The nanobody in this study covers a patch of beta strands and an adjoining loop on its target, a T9SS type A sorting domain-containing protein from Ignavibacteria. The strands mix hydrophobic and polar side chains, while the loop offers leucines and exposed backbone. All structures and binding effects described here are computed, and none has been measured.

Target sequence: MNFRYITDTLLIAQQIFVQGETNIINEVKGSTEIYSYSLSQNYPNPFNSSTTINFSVHKESDVNLSIYNLLGELISTLVNEQKKPGHYEYEFNASDLSSGIYLYSIKAGSFMKIKKMVLLR

Starting nanobody: EVQLVESGGGLVQAGGSLRLSCAASGSTVNGDVTRWYRQAPGKQRELVASIIFGIFPGYVDSVKGRFTISRDNAENTLYLQMNSLKPEDTAVYYCWDQEDPFTGNYYWGQGTQVTVSS

The two are predicted to dock like this:
């Protein structure tokens, strides 16, 4: 009865059956394995002035992505909003920070992770 | 309404140990970022230690190796184990808890006195 995991498959199948009517519709392929919760190591790392942080969201969630110093003081909040399932990429600009180790953390629903990044100026 | 209540302060000889506790009263406390601060007489309140997600601690240099911050997520209790105490550790110790990372609001405790005699 509850076939939400089938909805993406049915949507693809329905698109095939009616492709004579629809033009180009972005394919809605729910590859649920691609959209697990994750927080990747920043790249580049070490970094000089800016770095990219990637994360993924499995289910629609309120997401907070924040940067801290090693004392746990908040440096910046890059994300503080609801996100749909997907893969996301954010740039962190550290132009005003001193060289050192910084922390970045994600909270997405019940998923929580924290990693280190190294600023070398 | 959330209130943070510190306990475990007192008078101790230099070289001694104390364990501070901070418990929340009321409903759910976020607890994602929690900290200990201290304020010595005539000085500004200063950060001592913090812990993120109950698993990633940070310490100011003056207490590294002597103090250990920890959090029991099941009990929603923050701890500060203070070993090898020195007279310069004498202060009122405050716990701090971030209410919500989205709003930036936070709670302070009322403080507990730690006095280290030489």
């Amino acid at each position: 009865m509850n076939f939400r995991y089938i909805t993406d498959t049915l949507l693809i199948a329905q698109q095939i059956f009616v492709q004579g009517e629809t033009n180009i519709i972005n394919e809605v392929k729910g590859s649920t394995e691609i959209y697990s919760y994750s927080l990747s190591q920043n790249y580049p790392n070490p970094f000089n002035s800016s770095t990219t942080i990637n994360f993924s969201v499995h289910k629609e969630s309120d997401v907070n992505l924040s940067i801290y110093n090693l004392l746990g003081e908040l440096i910046s909040t890059l994300v503080n909003e609801q996100k749909k399932p997907g893969h996301y990429e954010y740039e962190f600009n550290a132009s005003d920070l001193s060289s050192g180790i910084y922390l970045y953390s994600i909270k997405a629903g019940s998923f929580m992770k924290i990693k280190k990044m190294v600023l070398l100026r | 309404e959330v209130q943070l209540v510190e306990s475990g302060g007192g008078l101790v000889q230099a070289g001694g140990s104390l364990r501070l506790s901070c418990a929340a009263s009321g409903s759910t406390v976020n607890g994602d970022v929690t900290r200990w601060y201290r304020q010595a007489p005539g000085k500004q309140r200063e950060l001592v230690a913090s812990i993120i997600f109950g698993i990633f601690p940070g310490y100011v240099d003056s207490v590294k190796g002597r103090f250990t911050i920890s959090r029991d997520n099941a009990e929603n209790t923050l701890y500060l184990q203070m070993n090898s105490l020195k007279p310069e550790d004498t202060a009122v110790y405050y716990c701090w808890d971030q209410e919500d990372p989205f709003t930036g609001n936070y709670y302070w405790g009322q403080g507990t006195q730690v006095t280290v005699s030489s």

Residues are numbered sequentially along each chain, without an antibody numbering scheme, and every edit is to the nanobody.

At the start, the nanobody's Ile52, Phe53 and Phe56 in CDR2 lie on the strands around the target's Ile114. In CDR1, Asp32 forms a salt bridge with target Lys107. Arg35 and Ser50 hydrogen-bond to the target loop's backbone, framework Leu47 rests against that loop, and Phe102 in CDR3 covers target Asp62, Val63 and Asn80.

## Mutant 1: positions 58 and 59

Gly58 to Val and Tyr59 to Leu, both in CDR2, give a large predicted loss. The original residues only graze target Leu70 and Leu71, yet the mutant has no reliable pose. Glycine may allow a close fit or backbone shape that valine cannot.

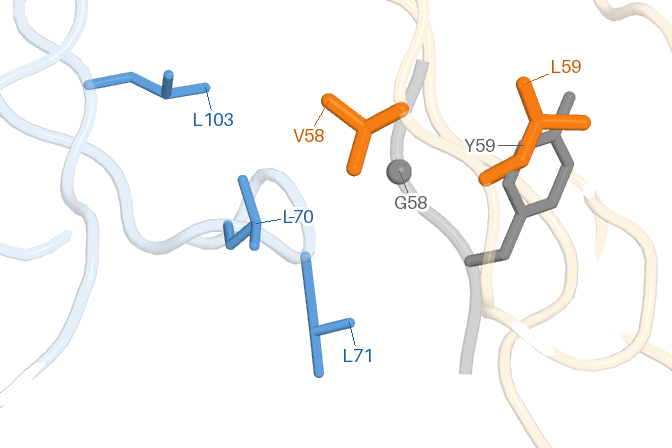
Gly58 to Val and Tyr59 to Leu near target Leu70, Leu71 and Leu103, with old side chains gray, new ones orange and target residues blue. The close-ups each come from a single predicted structure, whose polar contacts are dashed; the text follows the consensus of the predictions, so the two can differ.

## Mutant 2: positions 35 and 53

With Arg35 to Ile and Phe53 to Tyr, the nanobody is expected to be a much weaker binder. No convincing complex emerges. Isoleucine's side chain cannot replace arginine's hydrogen bond to the backbone of target Gly72, while tyrosine adds a hydroxyl to a ring lying on target Ser105, Ile106 and Met112. Either could be responsible.

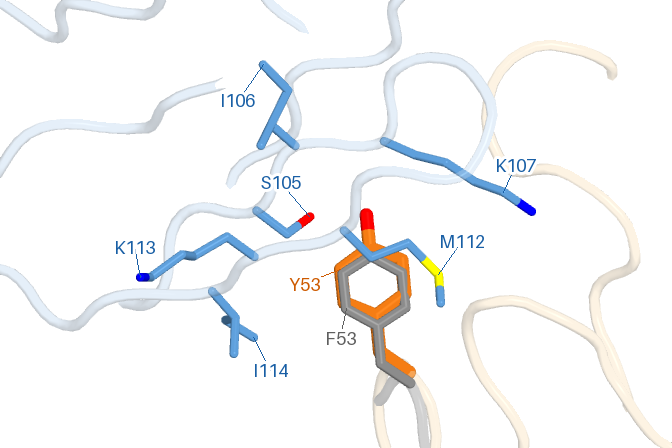
Phe53 to Tyr, overlaid on the earlier pose near target Ser105, Ile106 and Met112.

## Mutant 3: positions 58 and 102

Gly58 to Phe with Phe102 to Glu brings a large predicted loss, and the pose becomes uncertain. Position 58 gains considerable bulk, and position 102 trades its ring for a negative charge that target Asp62 may repel.

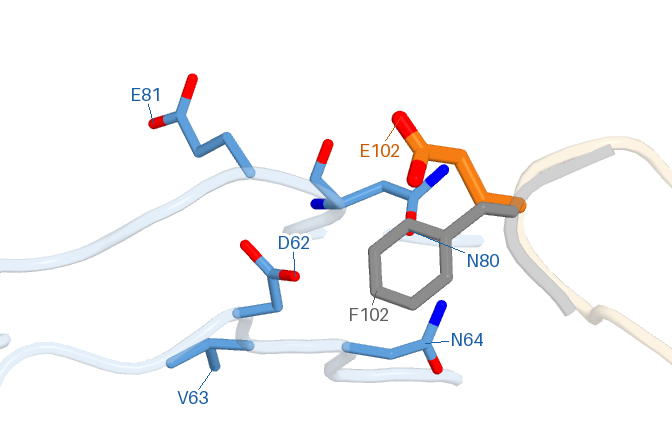
Phe102 to Glu, overlaid on the earlier pose beside target Asp62, Val63 and Asn80.

## Mutant 4: positions 35 and 59

Arg35 to Gln and Tyr59 to Glu are expected to make a far weaker binder. The shorter glutamine only brushes target Gly72 and loses the hydrogen bond. Glu59, like the tyrosine, hardly meets target Leu71, so the clearest change is at position 35.

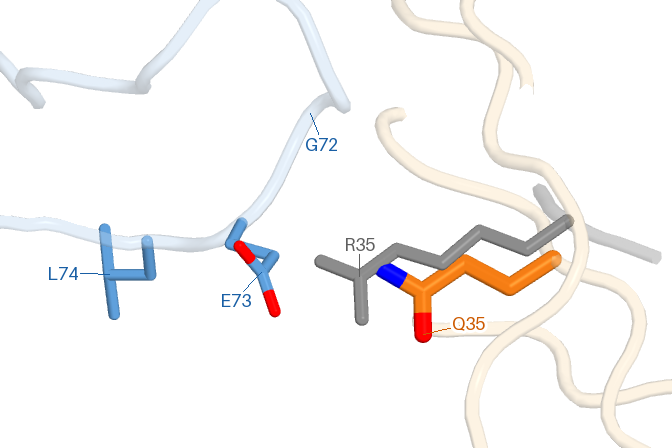
Arg35 to Gln beside target Gly72, Glu73 and Leu74.

## Mutant 5: positions 30 and 50

Asn30 to Thr plus Ser50 to Tyr is a predicted loss. Position 30 makes no lasting contact either way. Serine bonded to the backbone of target Leu71; tyrosine bonds to that of Leu70 and lies along the loop. The pose shifts, and the nanobody's Asp32 and Leu47 lose their packing on target Lys107 and Glu73, respectively. A bigger side chain can apparently gain contacts locally while costing others elsewhere.

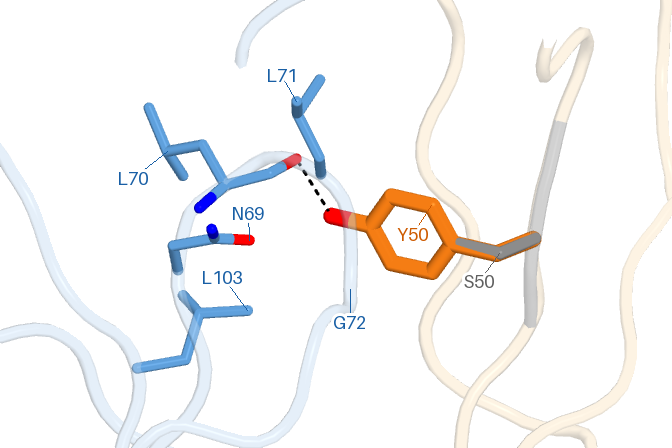
Ser50 to Tyr against target Leu70, Leu71 and Gly72, with the old binder overlaid on the new pose.

## Mutant 6: positions 32, 52 and 101

Asp32 to Asn, Ile52 to Gly and Pro101 to Phe together produce a large predicted loss. The mutant cannot be placed with confidence. It gives up both the charge that pairs with target Lys107 and the side chain covering target Tyr68 and Ile114, so phenylalanine's own effect is unclear.

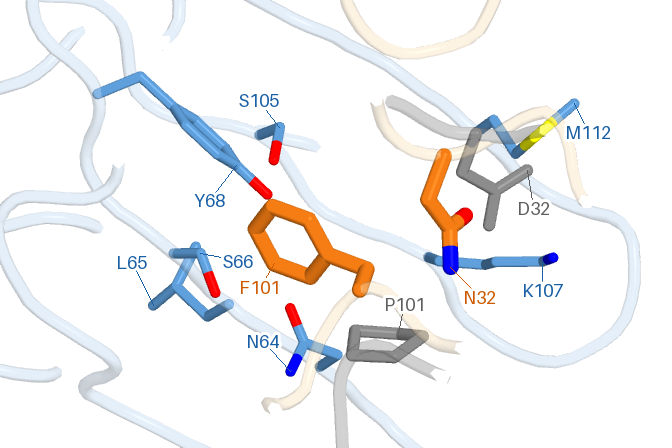
Pro101 to Phe and Asp32 to Asn, overlaid on the earlier pose near target Asn64, Tyr68 and Lys107.

## Mutant 7: positions 59 and 102

After Tyr59 to Trp and Phe102 to Asn, a much weaker binder is expected. Trp59 still only skims target Leu71. Asn102 leaves the ring's old site and hydrogen-bonds to target Ser66 and Thr77 as the pose shifts. These bonds, and new contacts elsewhere, seem a poor exchange for the aromatic packing.

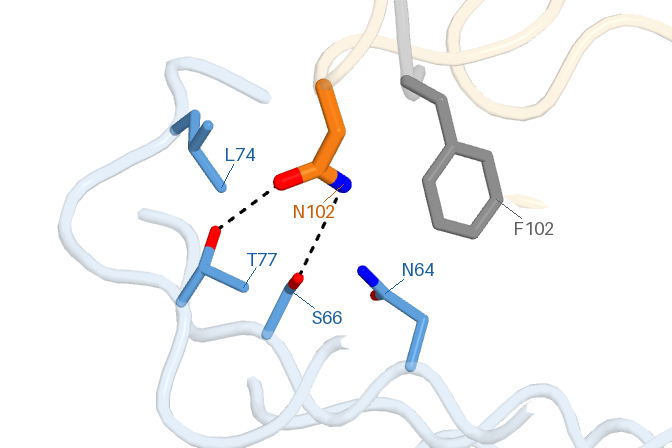
Phe102 to Asn near target Ser66 and Thr77, with the old binder overlaid on the new pose.

## Mutant 8: positions 58 and 102

For Gly58 to Asp and Phe102 to Thr, the predicted loss is large. No dependable pose remains. Aspartate brings charge near the hydrophobic target Leu70, and threonine is probably too small to cover the ring's site.

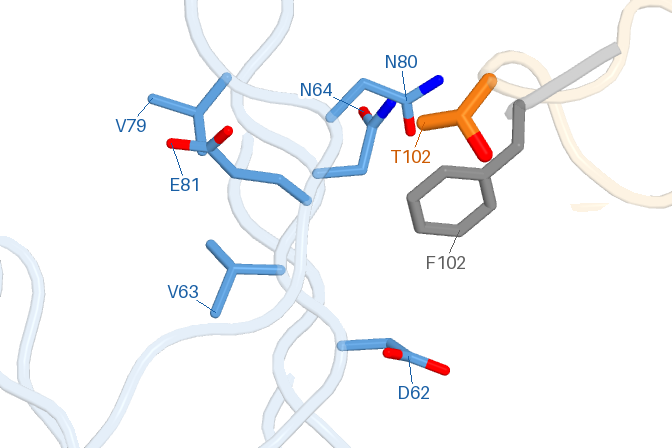
Phe102 to Thr, overlaid on the earlier pose near target Asp62, Val63 and Asn80.

## Mutant 9: positions 53 and 101

Phe53 to Tyr with Pro101 to Ile yields a predicted gain. Tyr53 keeps target Ile106 and Met112, leaves Ser105, and adds Lys107 and Ile114. Proline scarcely reached the target, whereas Ile101 packs against its Asn64 and Lys107, plausibly using the lysine's hydrocarbon stem as a hydrophobic surface. The nanobody's Ile55 also reaches target Ile114.

Both edits carry forward into the best design so far. Tyrosine's presence here suggests that Arg35 to Ile was the trouble in mutant 2.

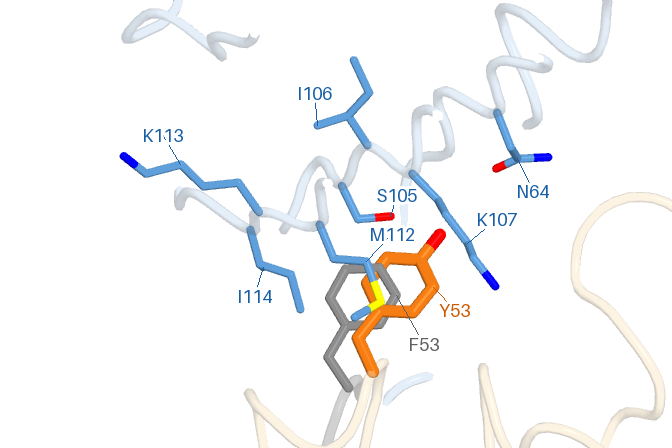
Phe53 to Tyr among target Ile106, Lys107, Met112 and Ile114.

## Mutant 10: positions 34 and 56

Adding Thr34 to Met and Phe56 to Trp is expected to give a stronger binder. Position 34 has no stable target contact before or after. Trp56 retains target Leu103, Ile114 and Lys116, though not Leu70. Its broader ring may cover this largely hydrophobic patch better, but the contacts alone do not explain the gain. Both edits are kept.

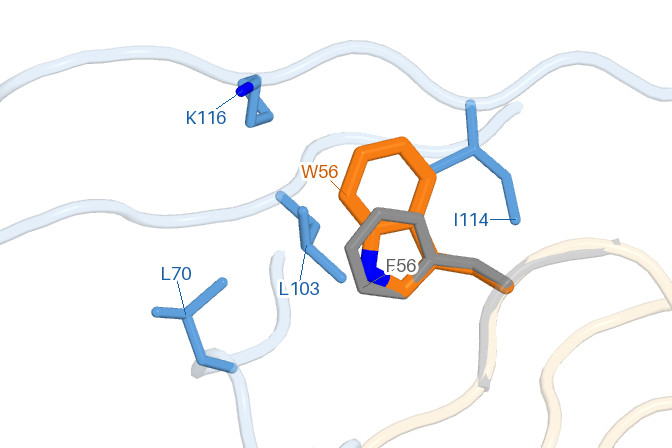
Phe56 to Trp near target Leu70, Leu103, Ile114 and Lys116.

## Mutant 11: positions 31, 57 and 99

Gly31 to Ser, Pro57 to Thr and Glu99 to Arg, one in each CDR, deliver a predicted gain. None of these positions steadily touches the target, so any effect is presumably indirect. Trp56 picks up target Leu70, while Val33 and Tyr53 let go of target Tyr68 and Ile106, respectively. All three edits join the best design so far.

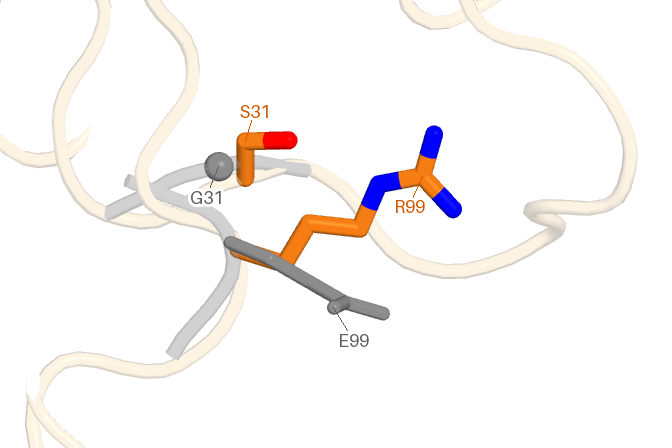
Gly31 to Ser and Glu99 to Arg, with no target residue close enough to draw.

## Mutant 12: positions 53 and 56

Tyr53 to Trp and Trp56 to Lys result in a large predicted loss, with no trustworthy pose. Tryptophan may crowd the site by target Met112, and lysine puts a charge where a ring covered target Leu70, Leu103 and Ile114.

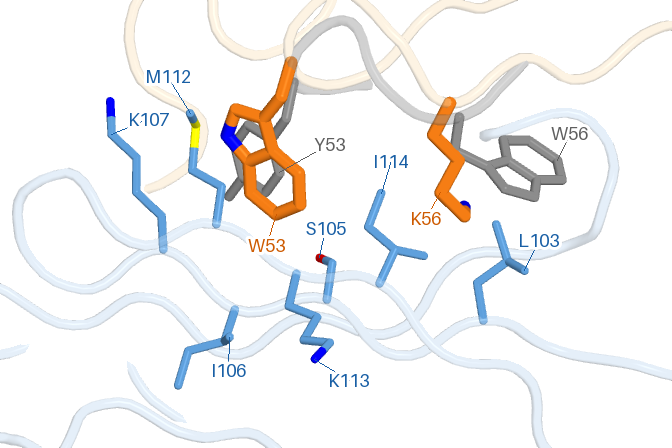
Tyr53 to Trp and Trp56 to Lys, overlaid on the earlier pose near target Leu103, Met112 and Ile114.

## Mutant 13: positions 32 and 52

A far weaker binder is expected from Asp32 to Glu with Ile52 to Tyr. The placement is unresolved. Glutamate keeps the charge facing target Lys107 but lengthens its reach, and tyrosine may not fit between target Tyr68 and Ile114.

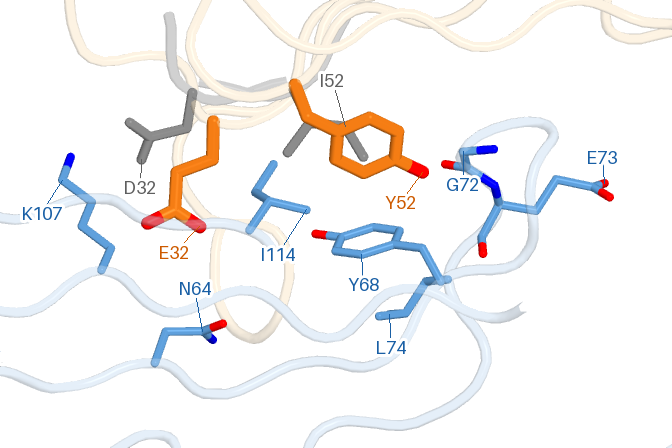
Ile52 to Tyr and Asp32 to Glu, overlaid on the earlier pose near target Tyr68, Lys107 and Ile114.

## Mutant 14: positions 32 and 56

Asp32 to Ser and Trp56 to Val amount to a predicted loss. Serine drops the salt bridge, although the nanobody's Asn30 now hydrogen-bonds to target Lys107. Valine holds target Leu103 and Ile114 but misses Leu70. That remaining hydrophobic contact may help the pose survive.

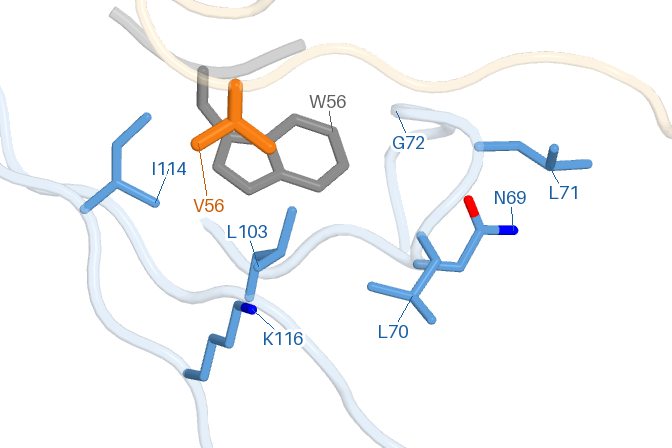
Trp56 to Val near target Leu70, Leu103 and Ile114.

## Mutant 15: positions 35, 53 and 101

Combining Arg35 to Ile, Tyr53 to Asp and Ile101 to Ser causes a large predicted loss and leaves no credible pose. The side chain bonding to target Gly72 is gone, and small polar groups replace those packing on target Met112, Ile114 and Asn64.

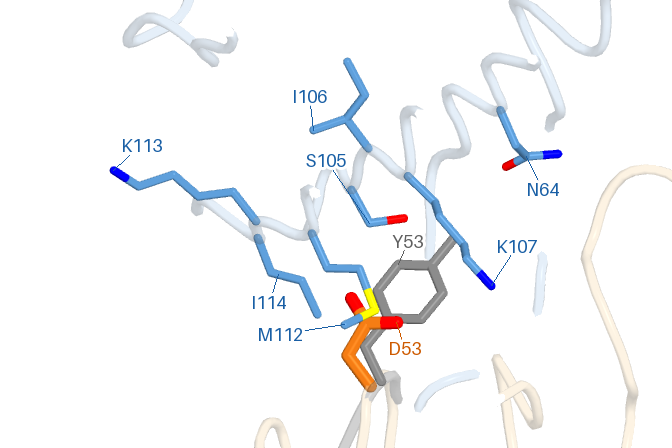
Tyr53 to Asp, overlaid on the earlier pose near target Lys107, Met112 and Ile114.

## Mutant 16: positions 35 and 101

The mutant with Arg35 to Gln and Ile101 to Asp is expected to be a much weaker binder. Its pose is indeterminate. Glutamine already failed to bond to target Gly72 in mutant 4, and aspartate may be costly to bury against target Asn64, even with Lys107 nearby.

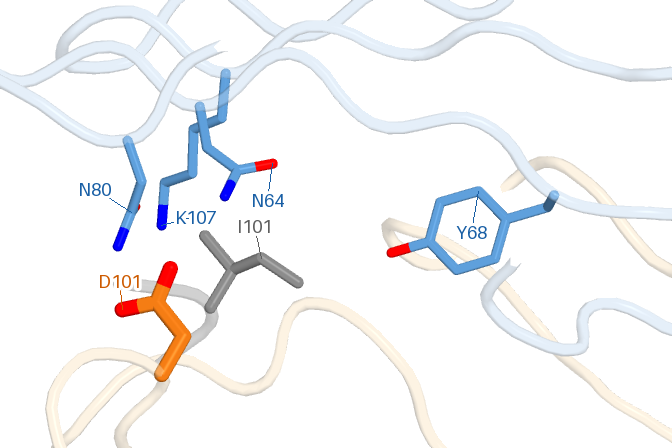
Ile101 to Asp, overlaid on the earlier pose near target Asn64 and Lys107.

## Mutant 17: positions 29 and 100

Val29 to Ser and Asp100 to Asn leave predicted binding essentially unchanged. Neither position, in CDR1 and CDR3 respectively, has a persistent target contact before or after. The edits are not kept.

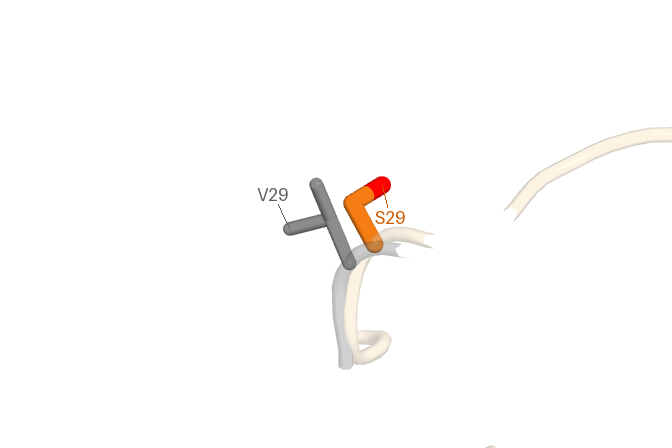
Val29 to Ser, with no target residue near enough to show.

## Mutant 18: positions 52, 53 and 102

Ile52 to Leu, Tyr53 to Asn and Phe102 to Leu lead to a large predicted loss. Leu52 keeps its contacts and adds target Gly72. Asn53 hydrogen-bonds to target Ser105 but gives up Lys107 and Ile114. Leu102 preserves a backbone hydrogen bond to target Asn80 but loses Val63 and Lys107. Shrinking both rings probably leaves too much surface uncovered.

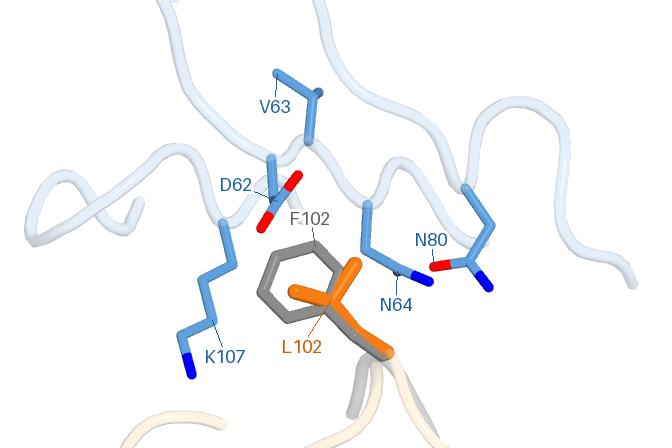
Phe102 to Leu near target Asp62, Val63, Asn64, Asn80 and Lys107.

## Mutant 19: positions 35 and 53

Arg35 to Tyr and Tyr53 to Phe are expected to make a weaker binder. Tyr35 maintains the hydrogen bond to target Gly72 and packs against it, while Phe53 keeps tyrosine's contacts and adds target Ser105 and Ile106. The contacts do not account for the loss, though the missing charge or hydroxyl could matter.

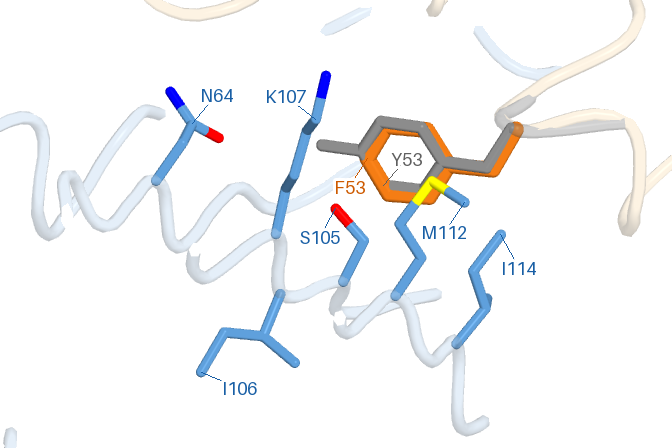
Tyr53 to Phe among target Ser105, Ile106, Lys107, Met112 and Ile114.

## The resulting design

The best design overall is mutant 11, which has a confidently modelled interface and a large predicted gain over the start. It carries Gly31 to Ser, Thr34 to Met, Phe53 to Tyr, Phe56 to Trp, Pro57 to Thr, Glu99 to Arg and Pro101 to Ile.

Final nanobody: EVQLVESGGGLVQAGGSLRLSCAASGSTVNSDVMRWYRQAPGKQRELVASIIYGIWTGYVDSVKGRFTISRDNAENTLYLQMNSLKPEDTAVYYCWDQRDIFTGNYYWGQGTQVTVSS

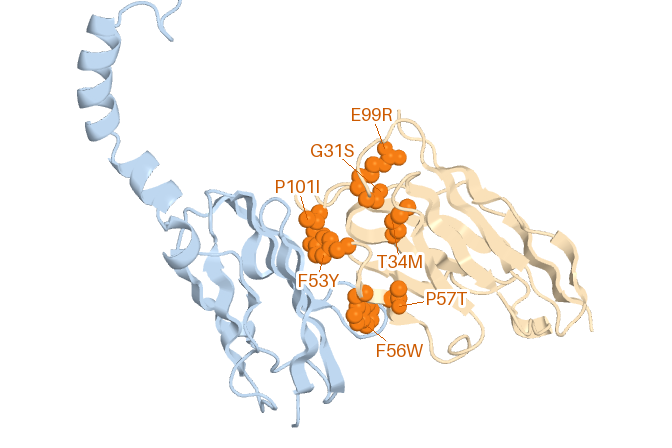
The whole final complex, with the target pale blue, the binder pale orange and side chains that differ from the start as orange spheres.

## What this target wants

Every mutant combines edits, so preferences at single positions are inferences. The predictions favor broad hydrophobic coverage of the strands: Ile52, Tyr53, Ile55 and Trp56 around target Ile114, with Ile101 and Phe102 around target Asn64. They also favor three polar anchors: Asp32 paired with target Lys107, and Arg35 and a small Ser50 bonded to the target loop's backbone, beside the packing of Leu47.

They disfavor small or charged replacements for the rings at 53, 56 and 102, polar residues at 101, and extra bulk at 50 or 52. Asp32, Arg35, Gly58 and Tyr59 are best left in place, since every mutant altering one is a predicted loss. New hydrogen bonds do not appear to repay lost aromatic packing on this surface.